# Mutating a minibinder against a Streptomyces glyoxalase

The binder covered a stretch of β-sheet and its surrounding loops on a glyoxalase from an unclassified Streptomyces. This surface mixed methionines, tryptophans and prolines with charged side chains. All structures and outcomes here came from prediction, and none was measured in a laboratory.

Target sequence: MTIRRIVHNEQVESEEGMATSRDFYGLLGFEEVMHMGWVMTMASPSNPTAQISFFTEERTAPVVPDLSVEVEDVDAVYAQVVASGADVVRELRDEEWGVRRFFVRDPNGRVVNVLSHQR

Starting binder, 64 residues in four helices: MTIKEELFEALKKYIEKNPEVLAEAKKQGEEIINELIEIQVDNFLDVMEKETIERLIKELEEKQ

Co-folded model of the target and the binder:
């Protein structure tokens, strides 16, 4: 099975932390794409796949995964993850917009969103 | 329109209305802007609940 991409989602504690994050990631060469107070995205102007989004917990209930991992076959990965005894915090299901996903807690306490796009 | 199409259009209008946003990417042309939006939309749809997406669309449209 193939990992297709990985996406990082950063939790910040406040909207003030958003401004601090925007300034810091700007030093690294990211540009602001969107900033709505509770959510902000920054991206590389030279590599569109290099994006990072920031969320406050106030608007992201119940859980915003720290990491999204797109895989070719989410059903096969889900079976392996369940067999391992890992802490599945959201069971595998389809979303209306064609994503099939589950959420699992990794050994470090982070929540990982594992997904495939429906064909 | 699908929710994906709605979010894409809301983000595109937001970016067009805010000259400072993606200033360097805009110099490269509309093609890269559309790619940036498409990837951002996919990333949000991958992780957000439906209600969160709908709220974001509404907020983006209000900032028009």
């Amino acid at each position: 099975m193939t990992i297709r991409r990985i996406v990082h989602n950063e939790q910040v504690e406040s909207e003030e932390g958003m401004a601090t994050s925007r300034d810091f990631y700007g030093l690294l060469g990211f540009e602001e794409v969107m900033h709505m107070g509770w959510v902000m995205t920054m991206a590389s102007p030279s590599n569109p796949t290099a994006q990072i989004s920031f969320f406050t917990e106030e608007r992201t209930a119940p859980v915003v995964p720290d990491l999204s991992v797109e895989v070719e076959d989410v059903d096969a990965v889900y079976a392996q993850v369940v067999a391992s005894g890992a802490d599945v915090v959201r069971e595998l299901r389809d979303e209306e917009w064609g994503v099939r996903r589950f959420f699992v807690r990794d050994p470090n306490g982070r929540v990982v969103n594992v997904l495939s796009h429906q064909r | 329109m699908t929710i994906k199409e709605e979010l894409f259009e809301a983000l595109k209008k937001y970016i067009e209305k805010n000259p400072e946003v993606l200033a360097e990417a805009k110099k490269q042309g509309e093609e890269i802007i559309n790619e940036l939006i498409e990837i951002q939309v996919d990333n949000f749809l991958d992780v957000m609940e439906k209600e969160t997406i709908e709220r974001l669309i509404k907020e983006l449209e209000e900032k028009q």

Every variant was made by mutating the best design so far and was then compared with it.

1. The first variant combined L to F at position 22, E to K at position 24 and D to S at position 42. The binder's L22 had touched target V33 and formed a backbone hydrogen bond with target E32, its E24 had met target E31 and P45, and its D42 had no lasting contact. Predicted affinity fell sharply. No reliable binding arrangement emerged, so the loss could not be traced to any one mutation.

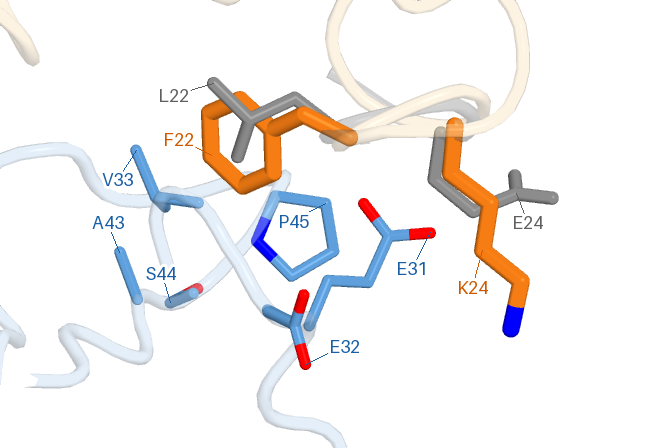
L to F at 22 and E to K at 24 near target E31, V33 and P45, with old side chains gray, new ones orange and target residues blue. Dashes in these pictures mark polar contacts in a single prediction; some don't hold up in repeat predictions, and the text doesn't count them.

2. Next came I to V at position 53, where the isoleucine had rested against target W97. The swap was predicted to leave an equally good binder and was not kept. Valine lost the contact, which suggests that it mattered little, perhaps because binder I3, L45 and K50 also covered that tryptophan.

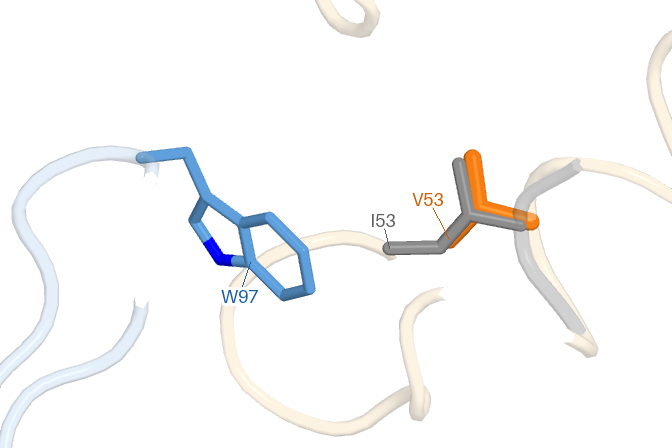
I to V at 53 beside target W97.

3. A to V at position 25 replaced an alanine that touched target P45 and hydrogen-bonded through its backbone to target E31. The computed verdict was detrimental. Valine still met P45, but the E31 bond disappeared, as did the backbone bond from binder L22 to target E32. A β-branched side chain probably sat poorly at this close approach.

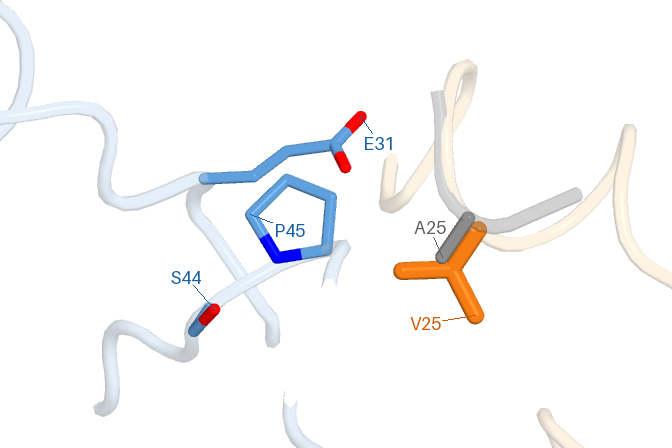
A to V at 25 with target E31, S44 and P45.

4. L to F at position 36 was paired with L to Y at position 45. The first leucine had met target P48 and Q51, while the second touched target W97 and made backbone bonds to W97 and R101. This variant was modelled as a much weaker binder. Binder F36 spread along the target from A43 to P48, but Y45 lost those backbone bonds, and binder L22 lost its bond to target E32. The added bulk may have shifted the whole binder.

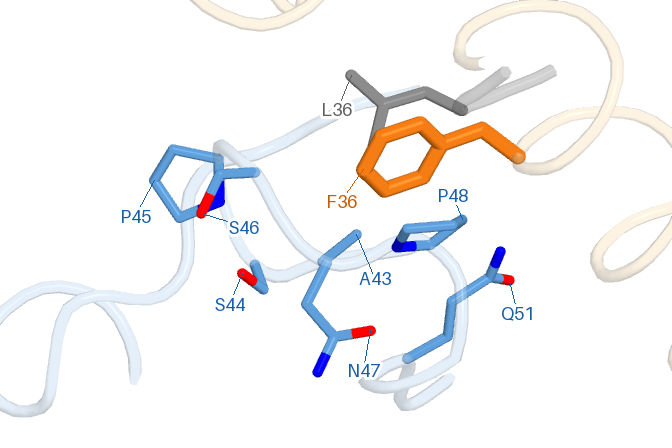
L to F at 36 with target A43 through P48 and Q51.

5. V to I at position 21 lengthened a loop residue lying against target V33. Predicted affinity held steady, and valine stayed. Isoleucine also reached target E32, but the extra contact apparently added little.

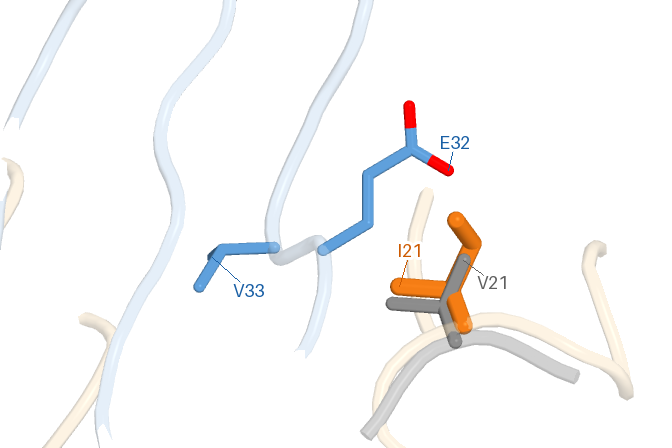
V to I at 21 with target E32 and V33.

6. V to F at position 47 changed a residue that had touched only target P65. In the prediction it appeared to boost binding, and this became the best design so far. The ring reached target N9, F55, V64, P65 and N113, and the backbone bonded to target R101. Phenylalanine probably filled a recess that valine left partly empty.

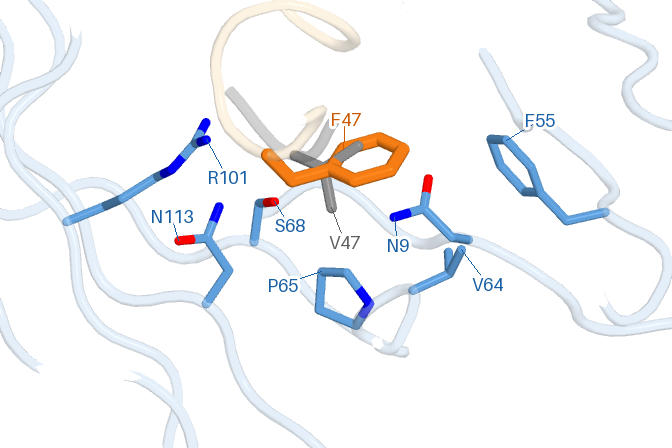
V to F at 47 among target N9, F55, V64, P65 and N113.

7. E to D at position 49 shortened an acid that formed salt bridges with target R90, R93 and R101, close to the like charge of target E95. Predicted affinity was level, so glutamate was retained. Aspartate lost R93 but held R90 and R101, which seemed sufficient.

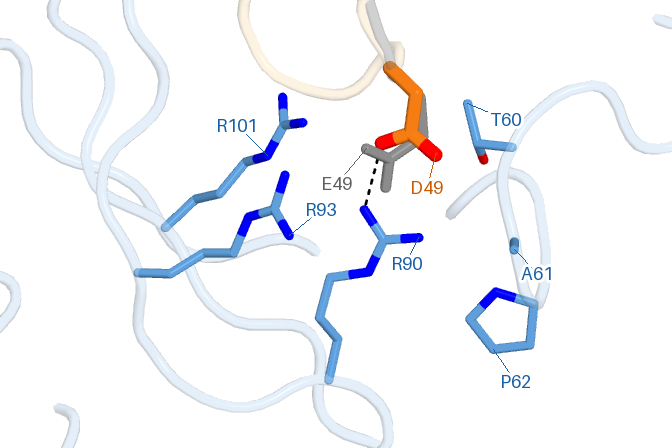
E to D at 49 with target R90, R93 and R101.

8. L to I at position 36 came with F to L at position 44. The leucine had met target P48 and Q51, and the phenylalanine target M34 and S53. The pair was predicted to make a stronger binder, and both were carried forward. Binder I36 kept its partners and added target V33, while L44 only grazed target S53 and F55. A better fit at 36 or less crowding at 44 could explain the gain, but neither was tested alone.

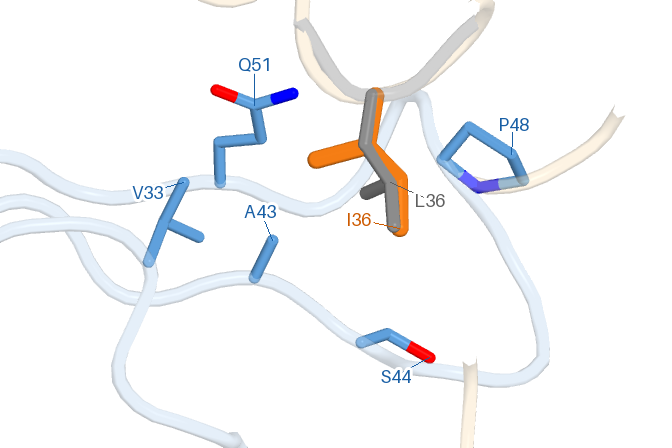
L to I at 36 with target V33, P48 and Q51.

9. Q to M at position 40 replaced a glutamine that touched target V33 and hydrogen-bonded to target T41. The computed effect was inconsequential, and glutamine stayed. Methionine gave up the bond but reached target M34, plausibly an even trade of polar for nonpolar contact.

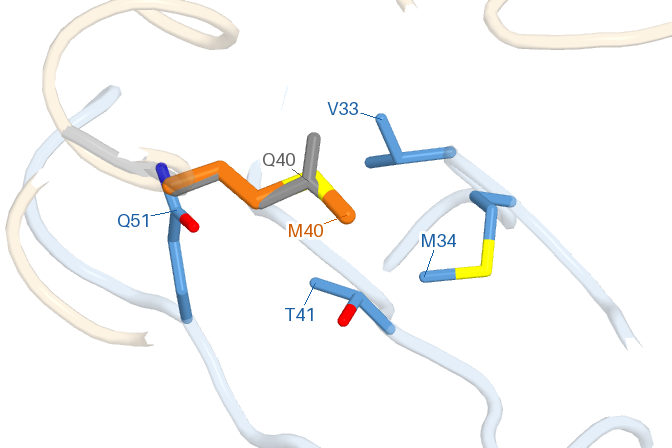
Q to M at 40 with target V33, M34 and T41.

10. This variant carried V to T at position 21, I to R at position 32 and F to V at position 47. The old residues had touched target V33, target P48 and the recess around target F55, respectively. It was modelled as a stronger binder and became the best design so far. Binder T21 still met V33, R32 kept P48 and added a hydrogen bond to the backbone of target P45, and V47 touched only target N9 and P65. The contacts did not readily explain a gain that came despite losing the ring.

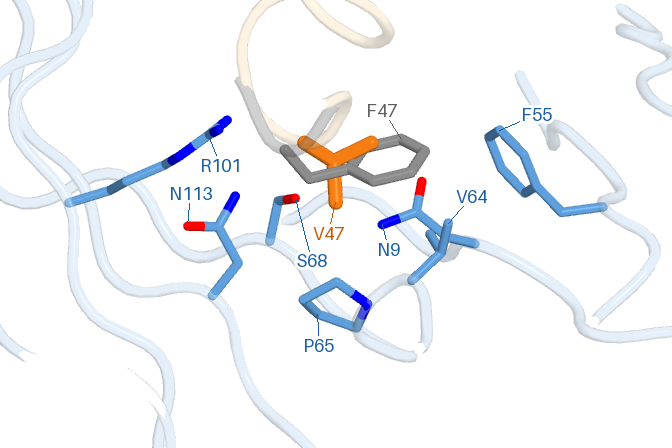
F to V at 47 among target N9, F55, V64 and P65.

11. R to A at position 32 removed the side chain that had just engaged target P45 and P48. Expected affinity was about unchanged, and arginine was retained. Alanine made no lasting contact, so the arginine's hydrogen bond was unlikely to account for the previous gain.

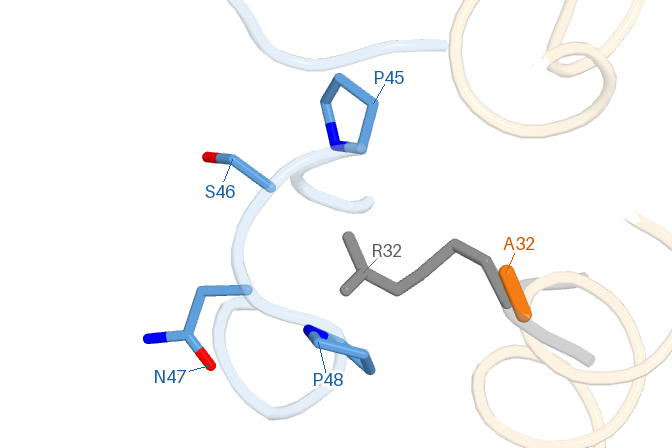
R to A at 32 beside target P45 through P48.

12. L to Y at position 22, A to H at position 25 and I to L at position 53 were made together. The old residues had met target E32 and V33, target E31 and P45, and target W97, respectively. The combination appeared to compromise predicted binding severely. Binder H25 added hydrogen bonds to target E31 and S44, and L53 kept W97, but Y22 lost the backbone bond to E32. Larger side chains may have pushed this segment out of register.

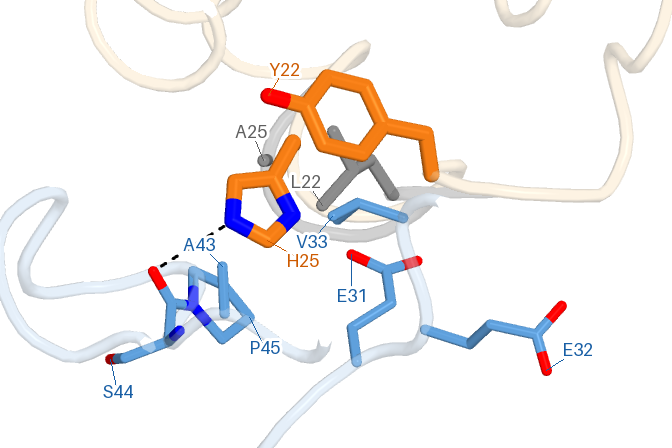
A to H at 25 and L to Y at 22 with target E31, E32, V33, S44 and P45.

13. D to S at position 46 was joined by M to G at position 48. The aspartate had formed a salt bridge with target R5 amid bonds to target R101, N113 and H117, and the methionine had lain against target W38 and F55. Predicted affinity dropped steeply. Both positions kept their backbone bonds, but the salt bridge and the methionine's contacts vanished. Either loss could have been costly, as could glycine's flexibility.

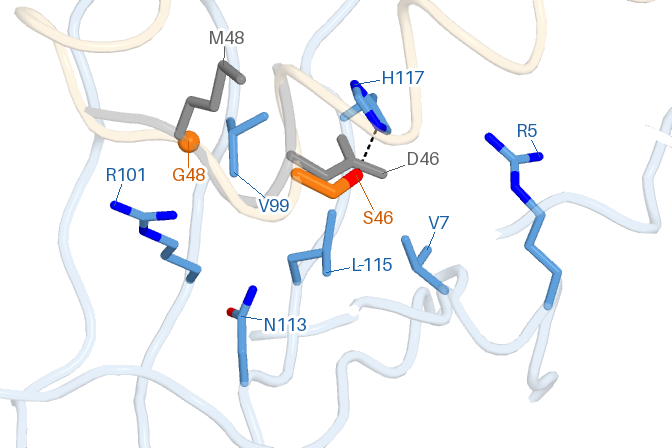
D to S at 46 and M to G at 48 with target R5, R101, N113 and H117.

14. L to V at position 22 shortened the residue adjoining target E32 and V33. The prediction was for an equally good binder, and leucine stayed. Valine preserved both the backbone bond and the V33 contact, suggesting that a modest aliphatic side chain was enough.

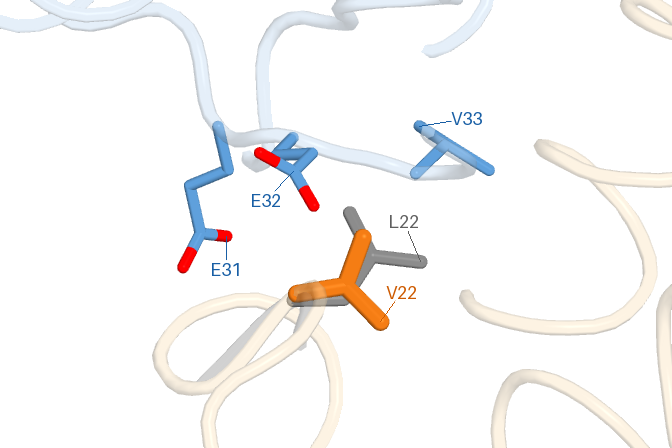
L to V at 22 with target E31, E32 and V33.

15. The next mutations were L to T at position 44, D to E at position 46 and I to F at position 53. The leucine had brushed target M34, T41, S53 and F55, the aspartate had paired with target R5, and the isoleucine had touched target W97. The computed verdict was strongly detrimental. Binder T44 lost contact and F53 kept W97, while E46 held R5 but came near target E70. Charge repulsion was one possible cause, as was the loss of binder L45's backbone bond to target R101.

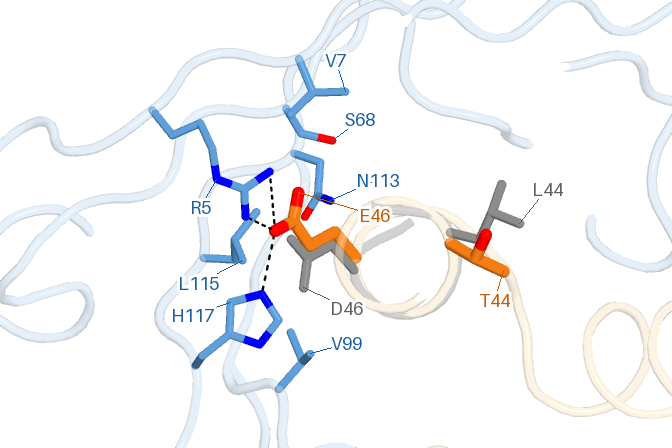
D to E at 46 and L to T at 44 with target R5, V7, N113 and H117.

16. L to F at position 22 returned, now with I to F at position 39. The leucine had met target E32 and V33, and the isoleucine target P48, T49 and Q51. This variant was modelled as a weaker binder. Binder F22 touched target E31, V33 and A43 but lost the backbone bond to E32, and F39 lost Q51. As with tyrosine, a ring at 22 seemed to disturb the backbone pairing, though position 39 may have contributed.

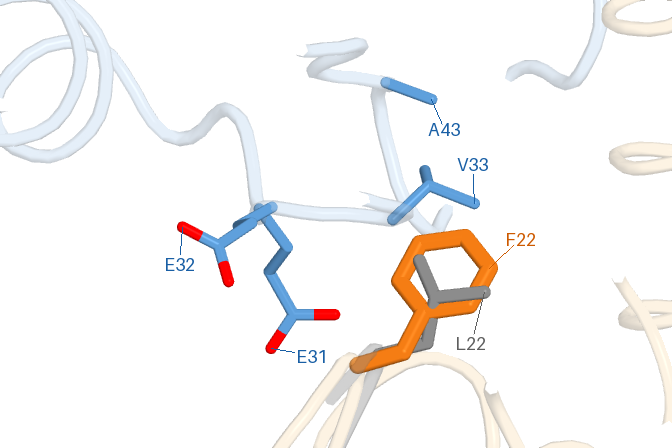
L to F at 22 with target E31, E32, V33 and A43.

17. Y to I at position 14 accompanied L to K at position 22. The tyrosine had lain against target M34 and bonded to the backbone of target H35, and the leucine had met target E32 and V33. Expected affinity went down sharply. Both replacements only skimmed the target, and binder A23 and A25 lost their backbone bonds to target E31. This edge of the interface had apparently loosened.

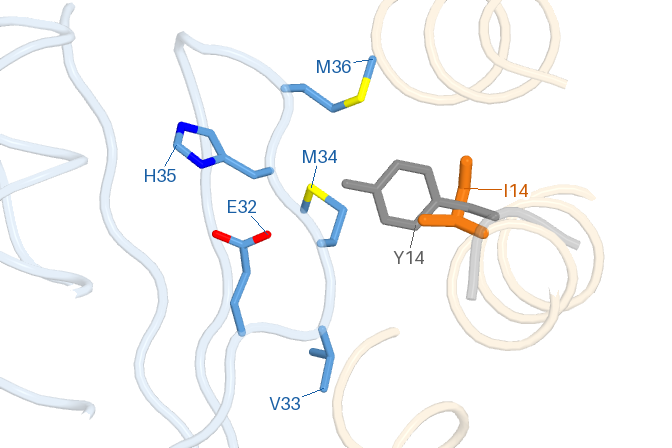
Y to I at 14 beside target V33, M34, H35 and M36.

18. R to A at position 32, V to Q at position 47 and K to L at position 63 were combined. The old residues had touched target P45 and P48, target N9 and P65, and target M36, respectively. Predicted binding appeared badly compromised. Binder A32 lost contact, L63 kept M36, and Q47 hydrogen-bonded to N9 but left P65. Since alanine at 32 had been neutral alone, a polar amide in the largely nonpolar recess was a plausible cause, although position 63 could not be excluded.

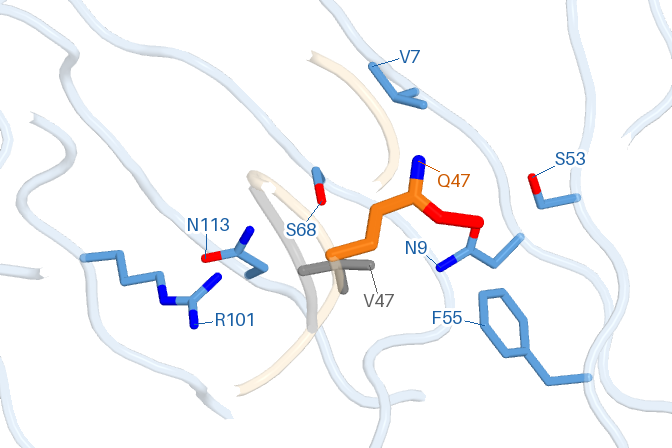
V to Q at 47 with target V7, N9, F55 and N113.

The best design overall was variant 10, with a confidently modelled interface and far better predicted binding than the start. It carried V to T at position 21, I to R at position 32, L to I at position 36 and F to L at position 44, with position 47 back at valine.

Final binder: MTIKEELFEALKKYIEKNPETLAEAKKQGEERINEIIEIQVDNLLDVMEKETIERLIKELEEKQ

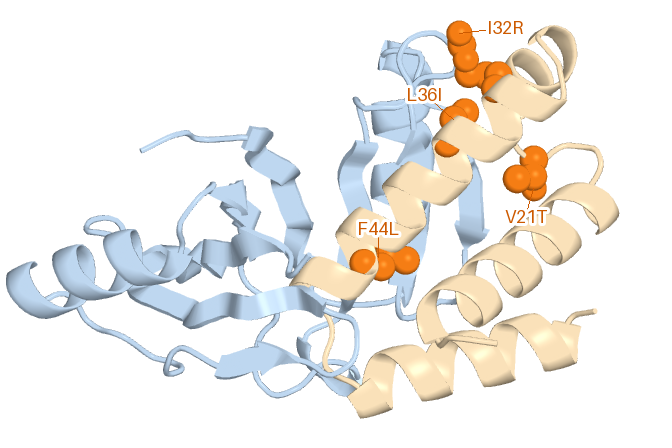
The final complex, with the target pale blue, the binder pale orange and side chains that differ from the start as orange spheres.

The predictions favored keeping two binder segments closely seated. Positions 22 to 25 made backbone bonds to target E31 and E32, and did best with leucine or valine at 22 and alanine at 25. Positions 45 to 49 held the region around target W97 and R101, with leucine at 45, aspartate at 46 facing target R5, valine or phenylalanine at 47, methionine at 48 against target W38 and F55, and an acid at 49 among the target's arginines. The best design also kept tyrosine at 14 against target M34 and had aliphatic residues at 36, 39 and 44. Positions 21, 32, 40 and 53 each tolerated a substitution.

The predictions argued against valine at 25. They also disfavored rings or lysine at 22, rings at 36, 39 or 45, glutamine at 47, and the replacements tried at 14, 46 and 48, although these were seen only alongside other mutations. Extra side-chain contacts generally did not make up for lost backbone hydrogen bonds.